Mutating a minibinder against a Microvirga DUF2188 protein

The target was a DUF2188 domain-containing protein from Microvirga, possibly just one domain of it.

Target sequence: MDDYFVIQPIGGLWTVVSSEIIVARCPTLPEAIKAAVQVASRTAAYGRRVQVLVDEPEGGRAIIWDSTRDGYSAA

Starting binder: SERERIRRRFREVMGPEKDDNFEEIVRRLRRAGYSERETDRLIESALEAYADAEDPLDEILDFVNFLENNRRRRR

Predicted structure:
Amino acid sequence: MDDYFVIQPIGGLWTVVSSEIIVARCPTLPEAIKAAVQVASRTAAYGRRVQVLVDEPEGGRAIIWDSTRDGYSAA
Amino acid sequence: SERERIRRRFREVMGPEKDDNFEEIVRRLRRAGYSERETDRLIESALEAYADAEDPLDEILDFVNFLENNRRRRR
Repeated sequence: MDDYFVIQPIGGLWTVVSSEIIVARCPTLPEAIKAAVQVASRTAAYGRRVQVLVDEPEGGRAIIWDSTRDGYSAA
Repeated sequence: SERERIRRRFREVMGPEKDDNFEEIVRRLRRAGYSERETDRLIESALEAYADAEDPLDEILDFVNFLENNRRRRR
């Protein structure tokens, strides 16, 4: 089971979404990234693959953290 | 060009005496495994978030520390 956390601007706030559920709403992108990575890291510690994505203005998504690519020492 | 635009913005916020800090931040993010484009995006996002903070450099360095602590070990 792969989990994705997508950070996108919704209503003027950087919103972290997973499976259509809002996990966090942040006034800045760095805050949203921190929140997403922290949740993703905990999720990845249970052995699931997790990615954190940020929506690009031109319509793509950038992977800024990936549990299989990026280290999380507790796992 | 994009890097130079961001460098100018950093200098406007921090002052010219902090130019070395900008270069160190770039080097740290690159060393952590972020591409040039990702590095630029992250620094710009931090500037947008923290330019009006009481200590913008401290906030940006805290964000960089966070990214380093949660960044990919080689895989």

Every structure and every effect on binding described here was computed, not measured.

We begin with leucine in place of Ala49, which sat in the binder's third helix against the target's Thr28 and Pro30. Following this mutation, predicted binding was reduced. The variant could not be placed reliably on the target, so its contacts were unknown, but leucine may have been too bulky for the spot.

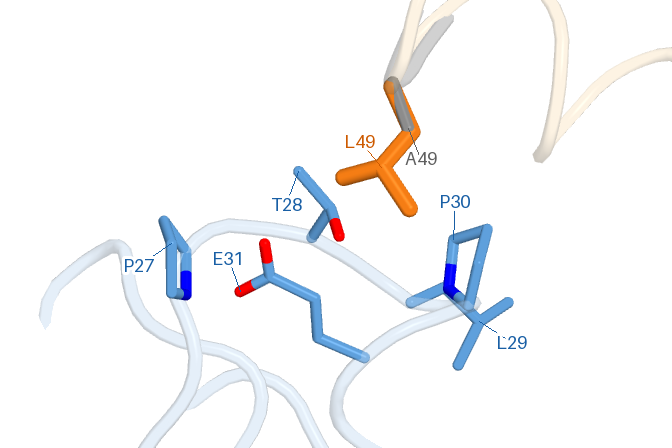
Leucine (orange) in place of Ala49 (gray), laid onto the earlier pose, with target residues Pro27 to Glu31 in blue. Throughout, dashed lines are the polar contacts of just the one model drawn; the text goes by what most predictions agree on, which may be fewer bonds.

The second trial put glutamine in place of Phe66 and phenylalanine in place of Arg75. Phe66, in the fourth helix, lay against the target's Lys34, Val37 and Gln38, while Arg75, at the binder's tip, had no lasting contact. This variant was dropped, with weaker predicted binding. No dependable pose emerged. Losing a greasy ring over Val37 was the likelier cause, though the mutations were not separated.

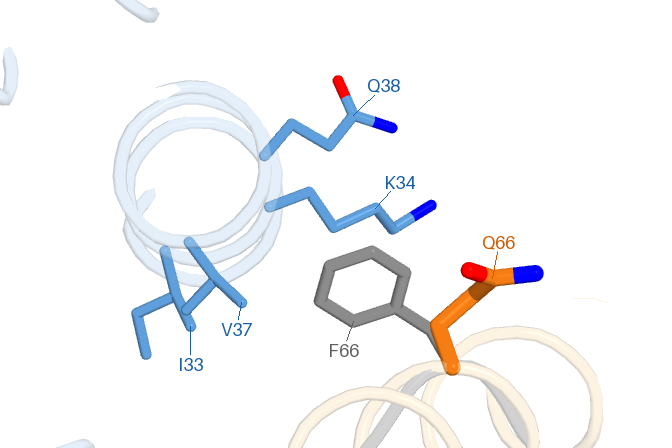
Glutamine in place of Phe66, laid onto the earlier pose, with target Ile33, Lys34, Val37 and Gln38.

Next came tyrosine in place of Leu42 and histidine in place of Phe63. Leu42 only grazed the target's Ile33, whereas Phe63 rested on Pro30, Ile33 and Lys34. The variant was expected to be less able to bind. Its position on the target was uncertain. Histidine may have been too polar for this patch, or tyrosine too large for its own site.

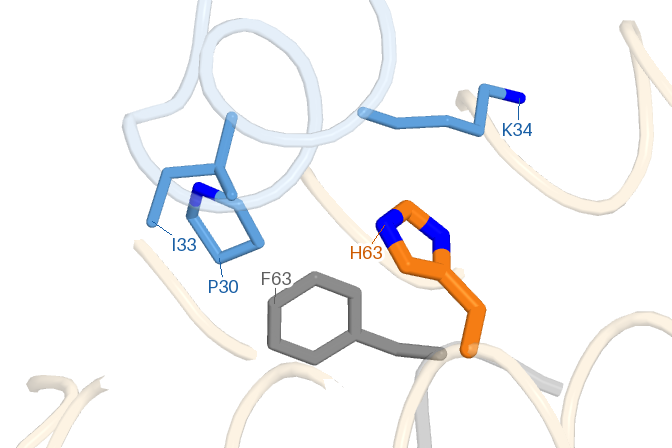
Histidine in place of Phe63, with target Pro30, Ile33 and Lys34.

The fourth trial put serine in place of Ala49, beside the target's Thr28 and Pro30. Following the change, computed binding fell, again without a trustworthy pose. Serine is hardly bigger than alanine, but its hydroxyl needs a partner. Together with leucine, it suggested a site that preferred something both small and nonpolar.

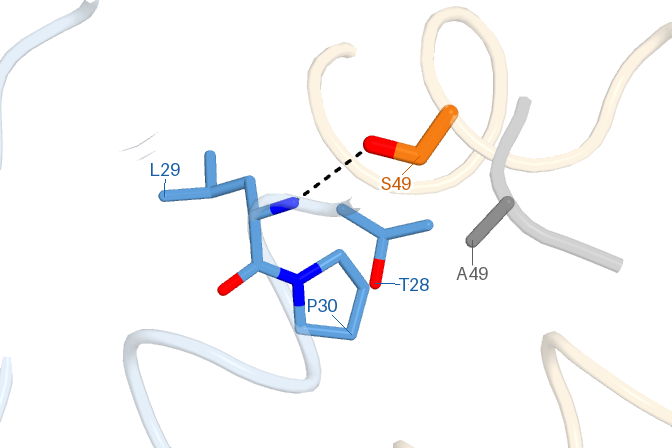
Serine in place of Ala49, with target Thr28, Leu29 and Pro30.

Then came phenylalanine in place of Arg41 and arginine in place of Asn69. Arg41, in the third helix, formed a salt bridge with the target's Glu56, and Asn69, in the fourth, had no regular partner. This variant was a keeper, predicted to bind better, and became the template, the design on which further mutations were made.

Phe41 lay against the target's Leu29, Val54 and Glu56. The binder's new Arg69 reached Ser73 and Ala75, hydrogen bonding to the Ser73 backbone. Its neighbor Asn70 gained backbone hydrogen bonds from the target's Gly71 and Ser73, although the binder's Arg71 stopped packing against Asp70. Covering hydrophobic surface and holding the target's tail could both have helped.

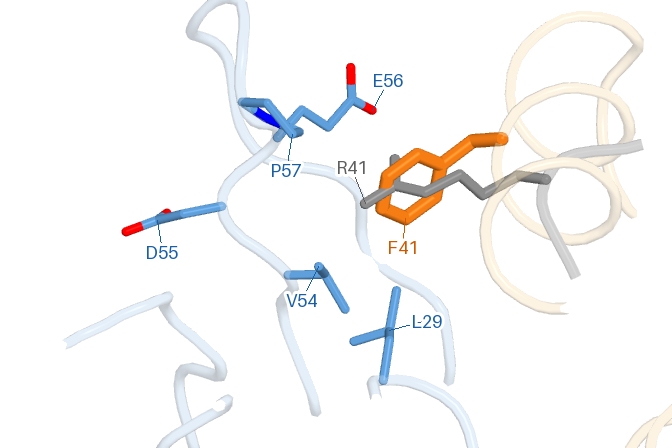
Phenylalanine in place of Arg41, with target Leu29 and Val54 to Pro57.

The sixth trial put aspartate in place of Phe66 and histidine in place of Asn70. Phe66 covered the target's Lys34 and Val37, while Asn70 touched Val37 and Tyr72 and hydrogen bonded to Gly71 and Ser73. The variant was predicted to be less able to bind than the template. It had no reliable pose, but a charge beside Val37 and a bulkier group against the tail were both plausible liabilities.

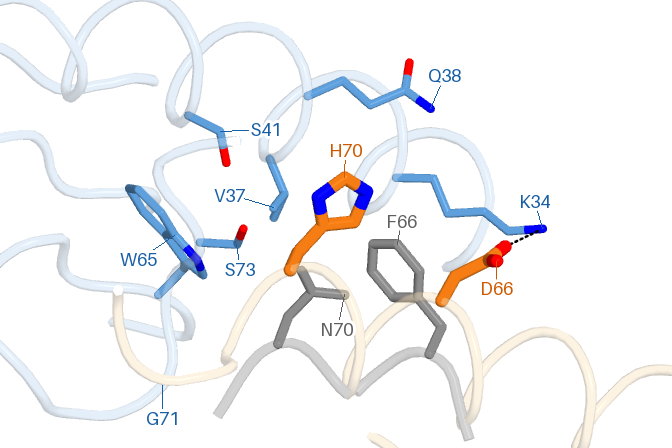
Histidine in place of Asn70 and aspartate in place of Phe66, with target residues including Lys34, Val37, Gly71 and Ser73.

Next were leucine in place of the binder's Arg69, which held the target's Ser73 and Ala75, and histidine in place of Arg72, which brushed Asp70 and Gly71. Following these mutations, modelled binding was reduced. Leu69 found no stable partner, His72 remained marginal, and the binder's Arg74 settled against Asp70. Leucine's side chain cannot donate a hydrogen bond, which probably mattered more than the change at 72.

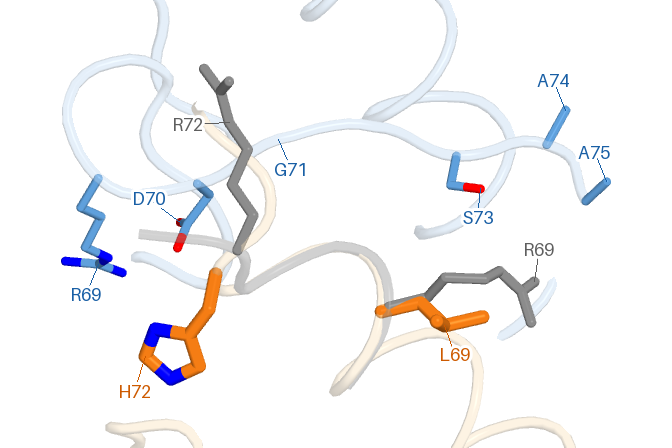
Leucine in place of Arg69 and histidine in place of Arg72, with target Arg69 to Gly71 and Ser73 to Ala75.

The eighth trial put phenylalanine in place of Tyr50, which lay on the target's Pro30, and aspartate in place of Asn70, which gripped the stretch from Gly71 to Ser73. This one was set aside, with poorer predicted binding. Phe50 still met Pro30, but the binder's Asp70 left the tail and hydrogen bonded to the target's Ser41 and Trp65. Asparagine's amide can donate to backbone carbonyls and a carboxylate cannot, making that mutation the stronger suspect.

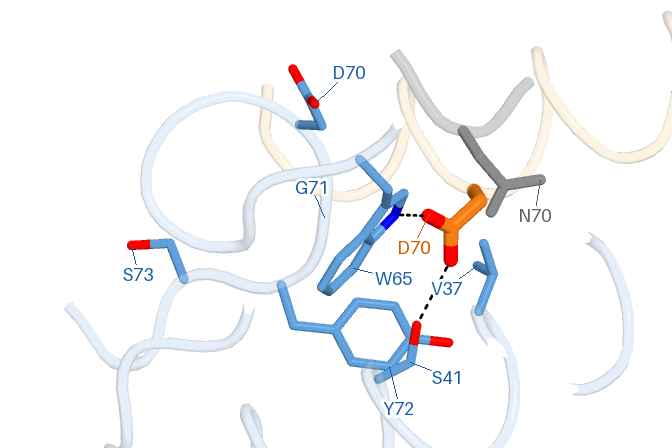
Aspartate in place of Asn70, with target residues including Ser41, Trp65 and Gly71 to Ser73.

Then came tyrosine in place of Met14, a first-helix residue with no consistent target contact. The variant was expected to be about as able to bind, and the template stayed. Tyr14 also remained clear of the target, presumably why it mattered little. The binder's Arg71 regained its packing against Asp70 without evident benefit.

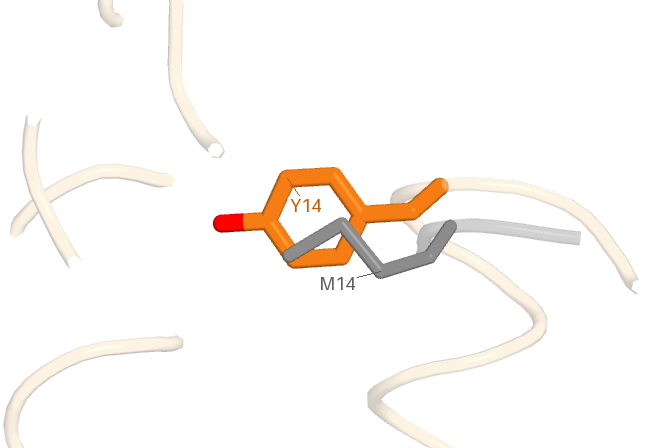
Tyrosine in place of Met14, with no target residue close enough to draw.

The tenth trial put leucine in place of Glu38, a third-helix residue that scarcely reached the target's Ile63. Following this mutation, predicted binding was greatly enhanced, and the variant became the template. Leu38 nestled against Ala62 and Ile64 on a target strand, and the binder's Phe41 now also touched Pro57. A hydrophobic side chain probably covered this nonpolar surface where a charged one could not. Removing an acid near the target's Glu56 may have helped too.

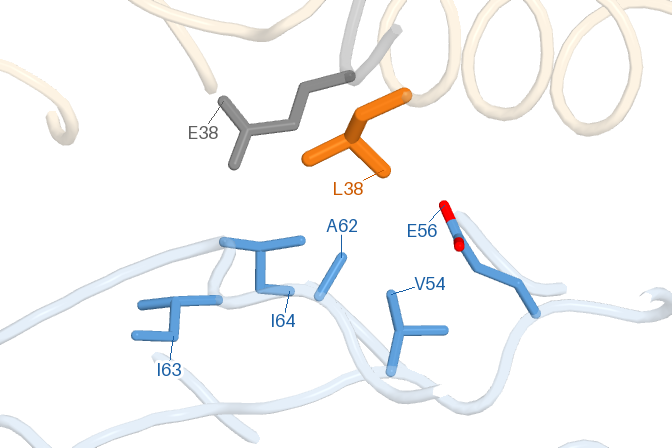
Leucine in place of Glu38, with target Val54, Glu56 and Ala62 to Ile64.

Next came glutamate in place of Pro16 and proline in place of Arg73, both in binder loops. Pro16 had no regular target contact, while Arg73 shared a backbone hydrogen bond with the target's Arg69. The prediction showed no real gain or loss, so neither was kept. Glu16 found no partner, and Pro73, which has no backbone NH, merely skimmed the target's Arg69. That hydrogen bond appeared dispensable.

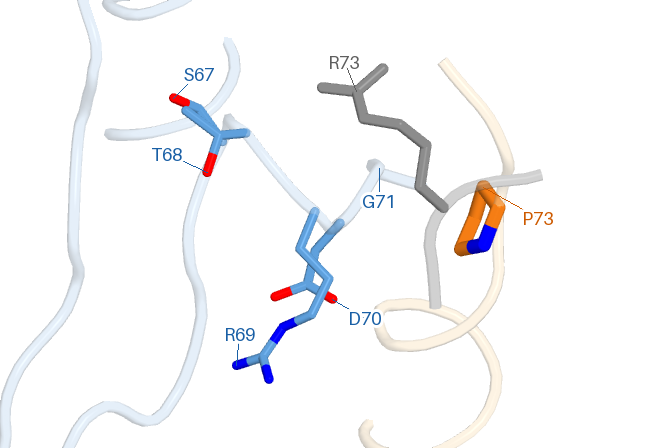
Proline in place of Arg73, with target Ser67 to Gly71.

The twelfth trial tested aspartate in place of Phe66 alone, where the ring now lay against the target's Lys34, Val37 and Tyr72. The variant was predicted to be far less able to bind. Asp66 made no lasting contact, even with Lys34 nearby, and the binder's Asn70 lost a backbone hydrogen bond with Trp65. This isolated the position and suggested that it needed a large hydrophobic group, consistent with the earlier variants containing glutamine or aspartate there.

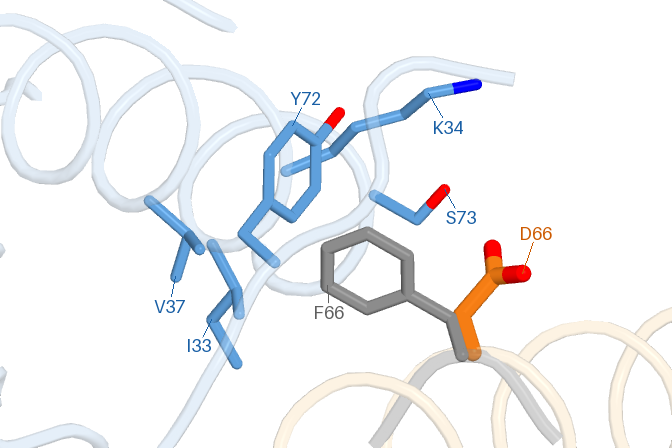
Aspartate in place of Phe66, with target Ile33, Lys34, Val37, Tyr72 and Ser73.

Then came aspartate in place of Asn21, in the binder's second helix and without a steady partner on the target. Following the mutation, computed binding was essentially unaltered, and the template stood. Asp21 was likewise unengaged, so its charge was probably too remote to matter.

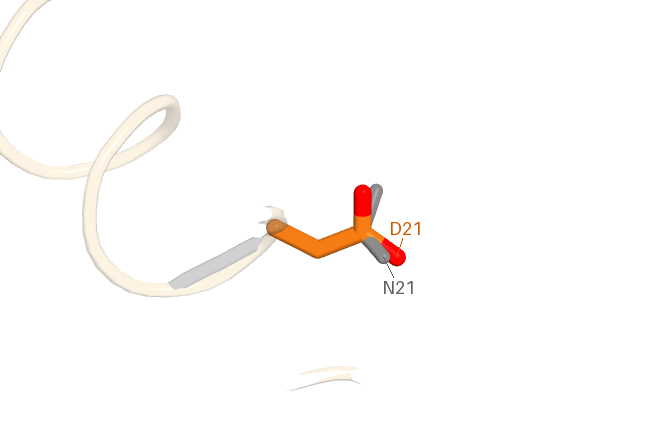
Aspartate in place of Asn21, with no target residue near enough to show.

The fourteenth trial put lysine in place of Leu38, which rested on the target's Ala62 and Ile64. This variant was dropped, with much weaker predicted binding. Lys38 still touched Ala62 and hydrogen bonded to the Ile63 backbone, but it lost Ile64. Since glutamate and lysine both fell well short of leucine, hydrophobic packing seemed to count for more here than either charge.

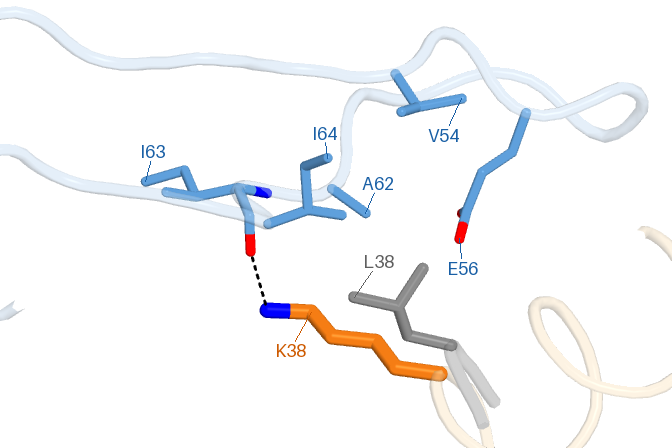
Lysine in place of Leu38, with target Val54, Glu56 and Ala62 to Ile64.

Next were histidine in place of Arg37 and tyrosine in place of Arg71. Arg37, in the third helix, formed a salt bridge with the target's Glu56. Arg71, in the fourth, formed one with Asp70, despite lying near the target's positively charged Arg69. The variant was expected to be much less able to bind. His37 hydrogen bonded to Glu56, and Tyr71 leaned on and hydrogen bonded to the target's Arg69. These neutral contacts apparently could not replace the salt bridges, though each mutation's share was unknown.

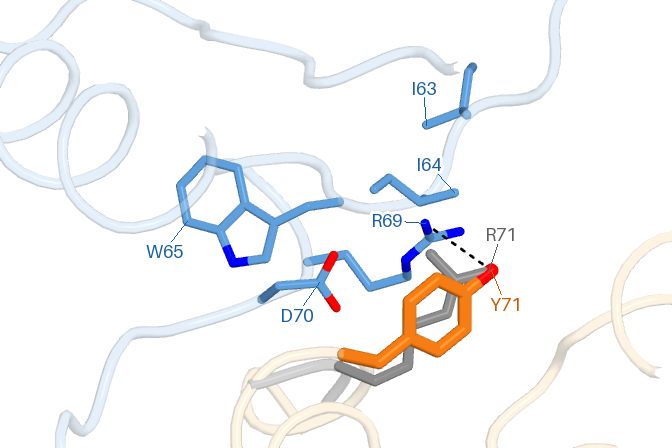
Tyrosine in place of Arg71, with target Ile63 to Trp65, Arg69 and Asp70.

The sixteenth trial put valine in place of Ile6, in the first helix, and alanine in place of Asp58, in the fourth. Neither original residue held on to the target. Following these mutations, modelled binding was about the same, and they were not carried forward. Both replacements stayed out of the interface. A salt bridge appeared between the binder's Asp62 and the target's Lys34, to little apparent effect.

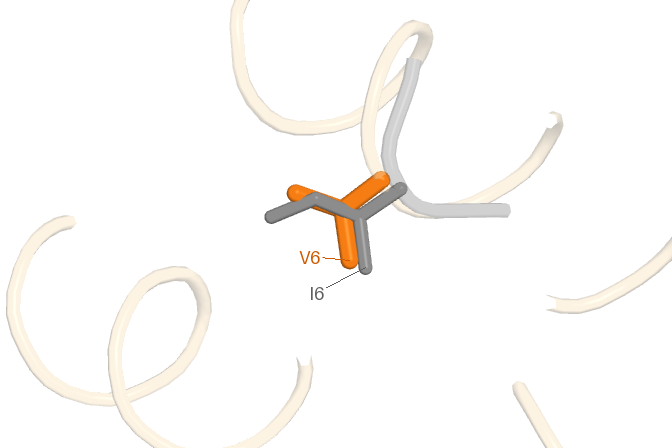
Valine in place of Ile6, with no target residue within drawing range.

Then came phenylalanine in place of Arg37, the partner of the target's Glu56, and leucine in place of Arg73, whose backbone bonded to the target's Arg69. This variant was dropped as well, being predicted to bind worse. Phe37 simply lay against Glu56, Leu73 moved onto the target's Gly71 to Ser73, and the binder's Arg74 met Asp70. Since position 73 had tolerated proline, the lost salt bridge was the likelier cause.

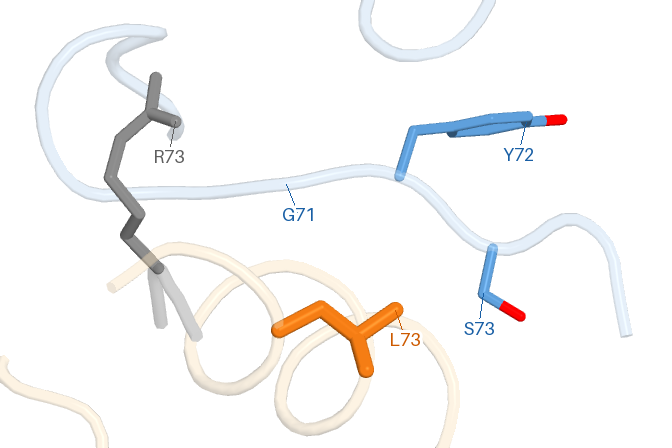
Leucine in place of Arg73, with the old binder laid onto the new pose beside target Gly71, Tyr72 and Ser73.

The best design overall came from the tenth trial, with leucine in place of Glu38, phenylalanine in place of Arg41 and arginine in place of Asn69. It was predicted to bind far better than the starting binder, with a confidently modelled interface.

Final binder: SERERIRRRFREVMGPEKDDNFEEIVRRLRRAGYSERLTDFLIESALEAYADAEDPLDEILDFVNFLERNRRRRR

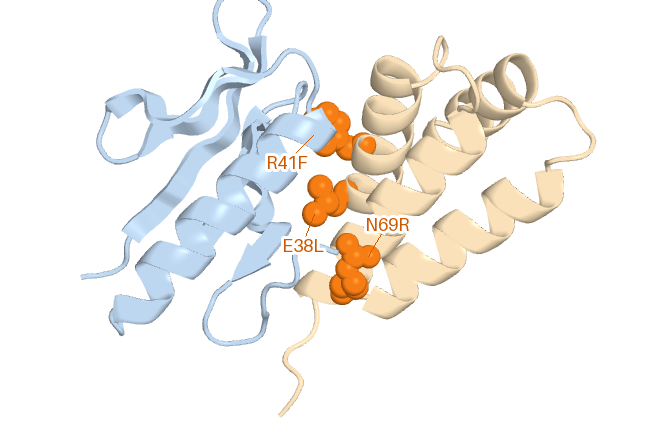
The final complex, with the target pale blue, the binder pale orange and the side chains changed from the start as orange spheres.

So what did this target want? The predictions favored hydrophobic side chains along the binder's third and fourth helices: Leu38 on the target's Ala62 and Ile64, Phe41 on Leu29, Val54 and Pro57, and Phe66 on Lys34, Val37 and Tyr72. Position 49 did best as a small, nonpolar alanine beside Thr28 and Pro30. The rings of the binder's Tyr50 and Phe63 also covered Pro30, though neither was tested alone.

Around that core, with evidence only from paired mutations, the predictions favored the binder's Arg37 and Arg71 opposite the target's Glu56 and Asp70, and the binder's Arg69 and Asn70 along the target's tail. Changes away from the interface offered little. The things to avoid were charge at binder positions 38 and 66, bulk or polarity at 49, and probably any trade of those salt bridges for neutral contacts.